Reshaping a minibinder against a Microbacterium DUF342 protein

The target was a DUF342 domain-containing protein from Microbacterium, possibly a single domain of it. Its site consisted mostly of loops, where nonpolar and aromatic side chains lay among polar groups. All structures and binding outcomes here were computed, and none was measured.

Target sequence: MPENLIAYADEIRKRLGYIGVSEIIADTRNIVIDPYSVLISKHVQIGTGNVFYPGVRIDAEPGSTRIGNNNLFFEASRIDATRGGRLVIGDDNAIGPHAVALLVNRAGAVTTIGNRTRLLGRVDIIGTCVLEDGSQIIGDISAMNILLSGGDDHGGPDPDLRGAVLKGRGRASSITLSRGKVINGDGDFALAPVEDQSVYHPRASGSDA

Starting design, a 71-residue minibinder: SLEDELRETFRAYGFSDAVFEDFMRQLRRSPSSAARRRVIRKIAKRGAGGRNPAELYYILDEFQNKEFDYS

The binder approached with its third and fourth helices, reaching the target's I31, I33, V51, Y53, L72 and F74, among others. Each candidate added mutations to the best design so far, the incumbent, and was compared with it.

The first candidate changed S to D at position 33, R to Y at 37 and A to L at 54, and was predicted to bind far more loosely than the starting design. Binder R37 had hydrogen-bonded to the target's Y53 and lain against L72 and F74. Tyrosine lacks its charge and flexibility, but with no reliable pose, the cause stayed uncertain.

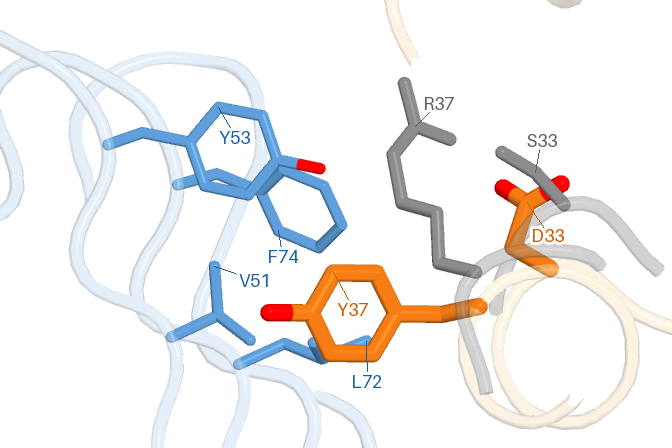
R to Y at 37 and S to D at 33, overlaid on the earlier pose near target Y53, L72 and F74, with old side chains gray, new ones orange and target residues blue. Throughout, dashed lines are the polar contacts of just the one model drawn; a bond that most other predictions lack is treated as absent in the text.

Changing P to F at position 31, N to W at 52 and Y to L at 57 made for a much worse predicted binder, with no settled placement. Binder N52 had bonded to the backbone of target I25, while Y57 covered target I31, I33, V51 and Y53. Leucine may have been too small for that broad patch.

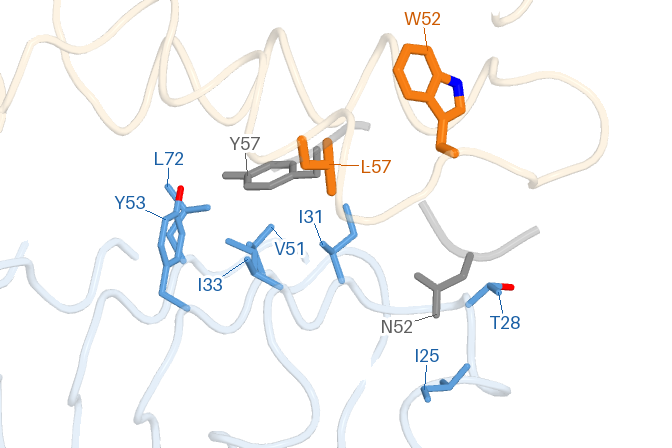
Y to L at 57 and N to W at 52, overlaid on the earlier pose near target I25, I31, I33 and Y53.

Mutating S to E at position 33, R to Q at 51 and Y to F at 58 weakened predicted binding. Only binder Y58 had made a firm contact, with target I33. Phenylalanine keeps the ring, so the old contacts did little to explain why the pose became uncertain.

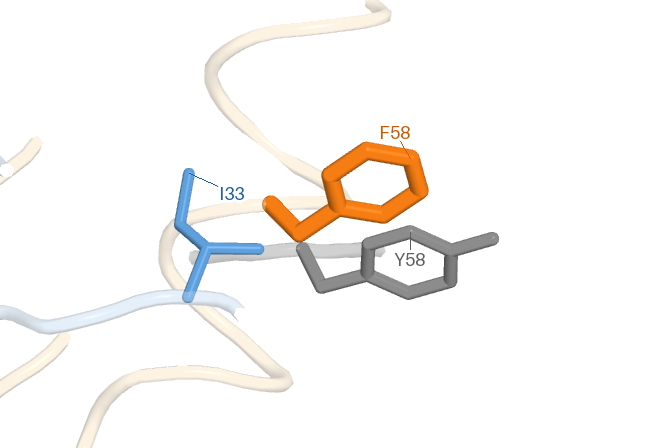
Y to F at 58, beside target I33.

With D to E at position 4, Y to R at 58 and S to N at 71, the binder was predicted to be tighter, and it became the incumbent. Binder R58 rested on target I33 as tyrosine had, plausibly through its long carbon stem. The other two positions had no lasting target contact before or after, leaving the gain unexplained.

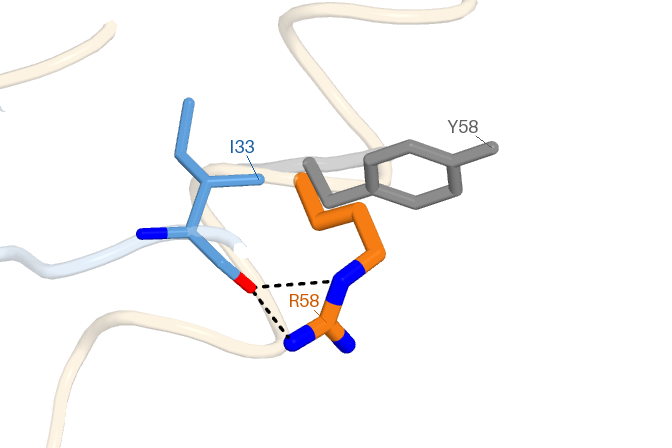
Y to R at 58, beside target I33.

The next candidate, R to E at position 41, R to H at 51, Y to N at 57 and R to M at 58, was a far worse binder in the prediction and could not be placed reliably. Binder R41 had hydrogen-bonded to the backbone of target G49 and N70, a donor role glutamate cannot fill. Asparagine at 57 also removed the ring from the nonpolar patch.

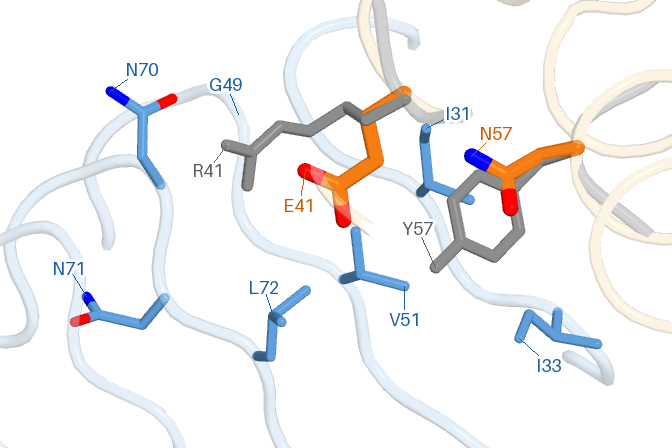
R to E at 41 and Y to N at 57, overlaid on the earlier pose near target I31, I33, G49 and N70.

Changing R to L at position 41, G to N at 50 and R to H at 58 made computed binding much weaker, and no clear pose emerged. Leucine could not supply R41's hydrogen bonds, though the other mutations, near target T28 and I33, may also have mattered.

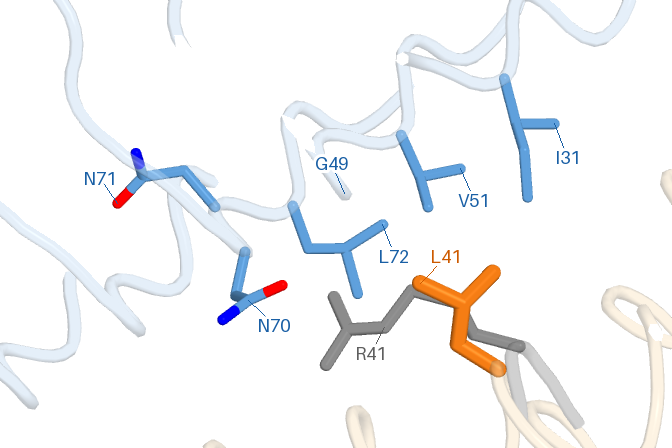
R to L at 41, near target G49, V51 and N70.

V to I at position 39, D to H at 61 and Q to R at 64 gave a binder expected to be far looser than the incumbent. Of these, only D61 had steadily engaged the target, hydrogen-bonding to Y53. Without a trustworthy pose, it was unclear what histidine did there.

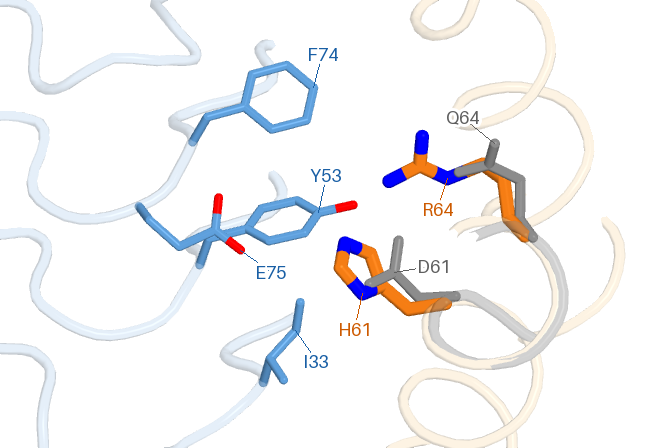
D to H at 61 and Q to R at 64, overlaid on the earlier pose near target Y53, F74 and E75.

Together, R to T at position 41, P to R at 53, R to Y at 58 and D to Y at 61 made for a much poorer modelled binder, with no dependable pose. All four had been interface residues, including binder P53 against target T28 and I31, so none could be singled out.

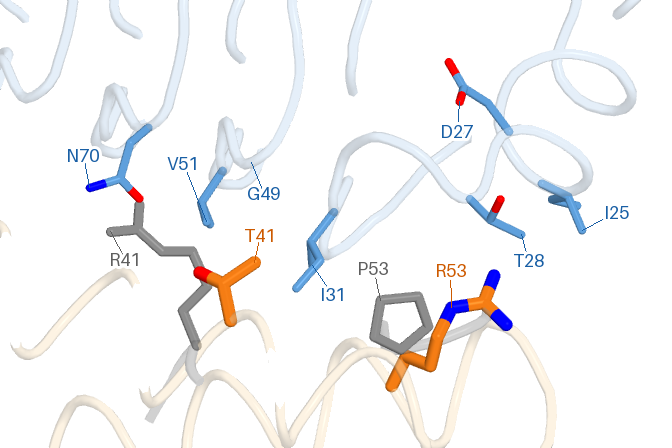
R to T at 41 and P to R at 53, near target T28, I31, G49 and N70.

Mutating S to P at position 32, A to V at 34, R to K at 41 and P to L at 53 sharply weakened predicted binding and left the pose unresolved. Lysine kept the charge at 41 but lacked arginine's forked tip, which may have helped bridge target G49 and N70. The other mutations clouded that reading.

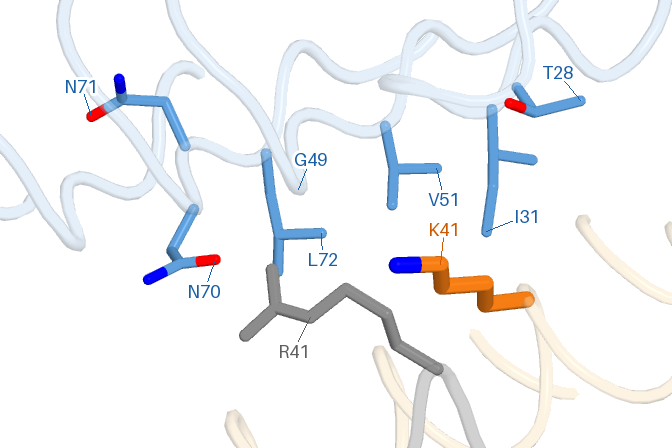
R to K at 41, near target G49, V51 and N70.

The candidate with R to K at position 37, K to Q at 45 and G to H at 50 was predicted to bind more tightly and became the incumbent. Binder K37 stayed against target L72 and F74 but lost the bond to Y53. Q45 now brushed target T28, R29 and I31 as well as G49, while H50, like glycine, only grazed T28. No single contact accounted for the gain.

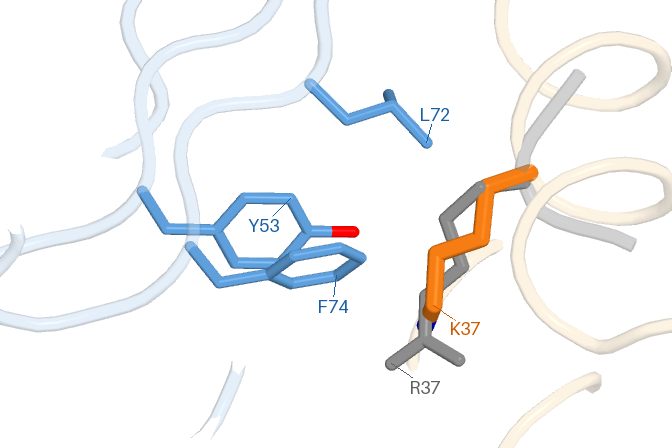
R to K at 37, beside target Y53, L72 and F74.

K to R at position 37, P to R at 53 and N to E at 65 yielded a far worse predicted binder. Binder R37 regained its bond to target Y53, and Q45 and H50 gained contacts. However, R53 lost proline's contact with target I31, as did R41, and the bonds from binder R38 and N52 to the backbone of target D92 and I25 disappeared. Those losses may have outweighed the gains.

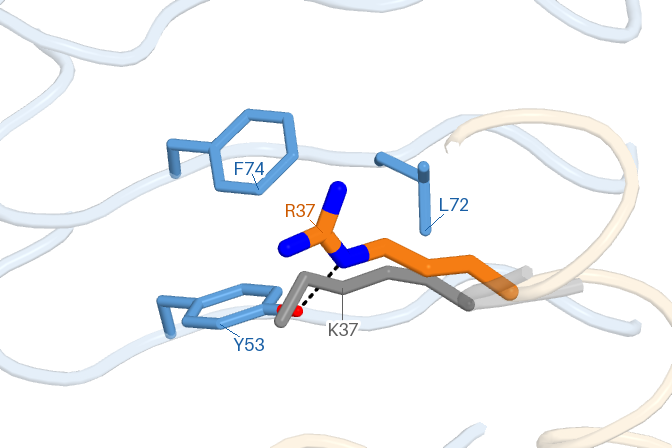
K to R at 37, beside target Y53, L72 and F74.

Changing A to S at position 34, R to K at 51 and Y to F at 57 left predicted binding about the same, so the incumbent stayed. Binder F57 covered target I31, I33, V51 and Y53 without tyrosine's hydrogen bond, and the other two positions remained marginal. This suggested that the ring mattered more than the hydroxyl.

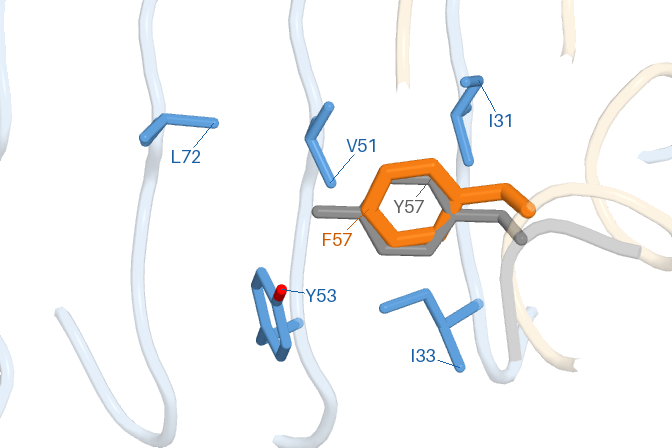
Y to F at 57, among target I31, I33, V51 and Y53.

With K to I at position 37, R to N at 41 and Q to S at 45, the binder was expected to be much looser and had no convincing pose. Each mutation shortened a side chain on the third helix, perhaps leaving target L72, F74 and the loops around G49 and N70 out of reach in the incumbent's orientation.

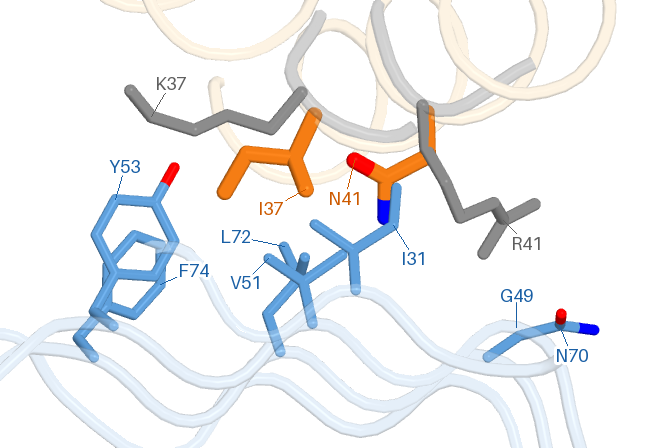
R to N at 41 and K to I at 37, overlaid on the earlier pose near target G49, N70, L72 and F74.

S to L at position 32, K to D at 37 and D to V at 61 made for a far worse computed binder, again without a reliable placement. Aspartate at 37 offered little carbon surface for target L72 and F74, and valine at 61 could not hydrogen-bond to target Y53. Either could have contributed.

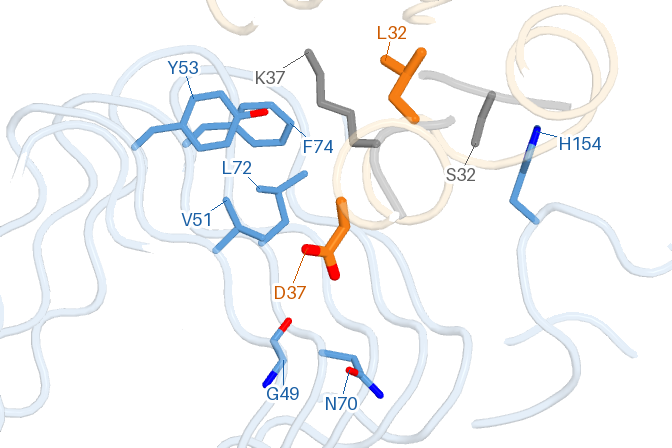
K to D at 37 and S to L at 32, near target L72, F74 and H154.

Mutating K to I at position 37, R to N at 38 and D to M at 61 made predicted binding much weaker. Binder I37 kept target L72 but lost F74, N38 let go of target D92, and M61 merely skimmed target Y53, without a hydrogen bond. New contacts from Q45 to target R29 and I31 apparently could not compensate.

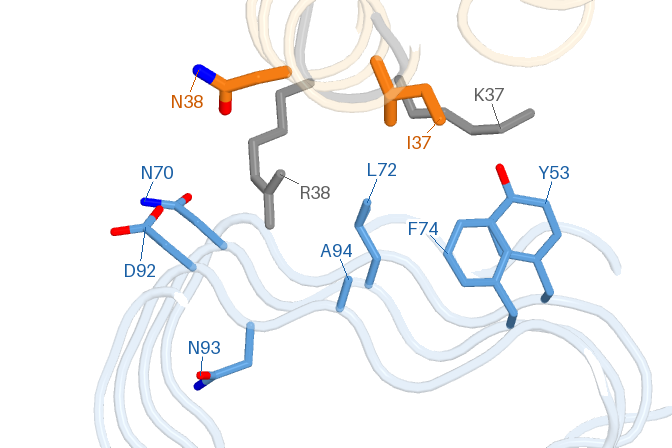
K to I at 37 and R to N at 38, near target L72, F74 and D92.

K to R at position 37, R to T at 41, P to R at 53 and D to H at 61 gave a binder predicted to be far tighter, the new incumbent. The pose shifted. Binder R37 kept target L72, left F74 and bonded to the backbone of D92, while R38 traded its backbone bond for a salt bridge with that aspartate. H61 preserved the bond to target Y53 and also reached F74, and Q45 bonded to the backbone of target T28.

Other contacts receded: T41 retained only target G49, R53 touched lightly, and binder N52 and Y57 lost their hydrogen bonds. Each of the four substitutions had appeared in a losing candidate, so the benefit probably depended on the combination and its new pose.

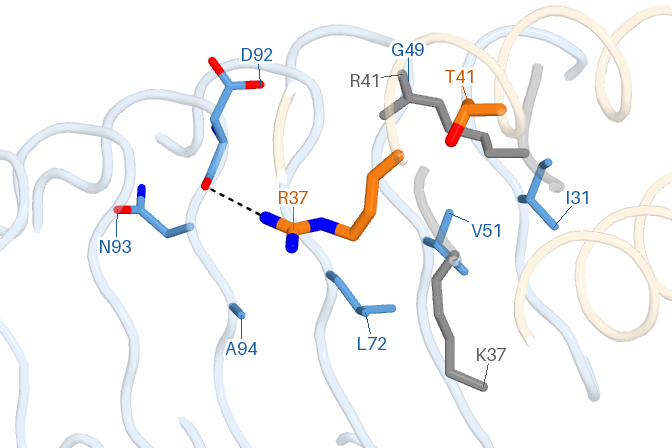
R to T at 41 and K to R at 37, near target G49, L72 and D92.

That candidate was the best overall, with a confidently modelled interface and far stronger predicted binding than the start. It differed from the starting binder by E4, T41, Q45, H50, R53, R58, H61 and N71.

Final sequence: SLEEELRETFRAYGFSDAVFEDFMRQLRRSPSSAARRRVITKIAQRGAGHRNRAELYRILHEFQNKEFDYN

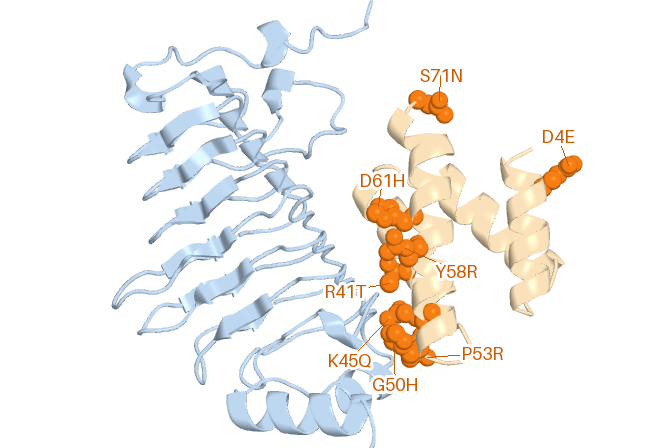
The final complex, with the target pale blue, the binder pale orange and side chains that differ from the start as orange spheres.

For this target, the predictions favored an aromatic ring at binder position 57 over target I31, I33, V51 and Y53, with A54 and R58 also covering I33. They favored a long, basic side chain at 37 against target L72, arginine at 38 beside target D92, and a hydrogen-bonding residue at 61 for target Y53. In the final pose, binder Q45 held the backbone of target T28 and R29, while H50 met target I25, P35 and the V32 backbone.

The predictions argued against losing the ring at 57, placing short side chains at 37 or making 61 nonpolar, though these changes were never tested alone. Replacing R41 or P53 was favored only when T41, R53, R37 and H61 came together.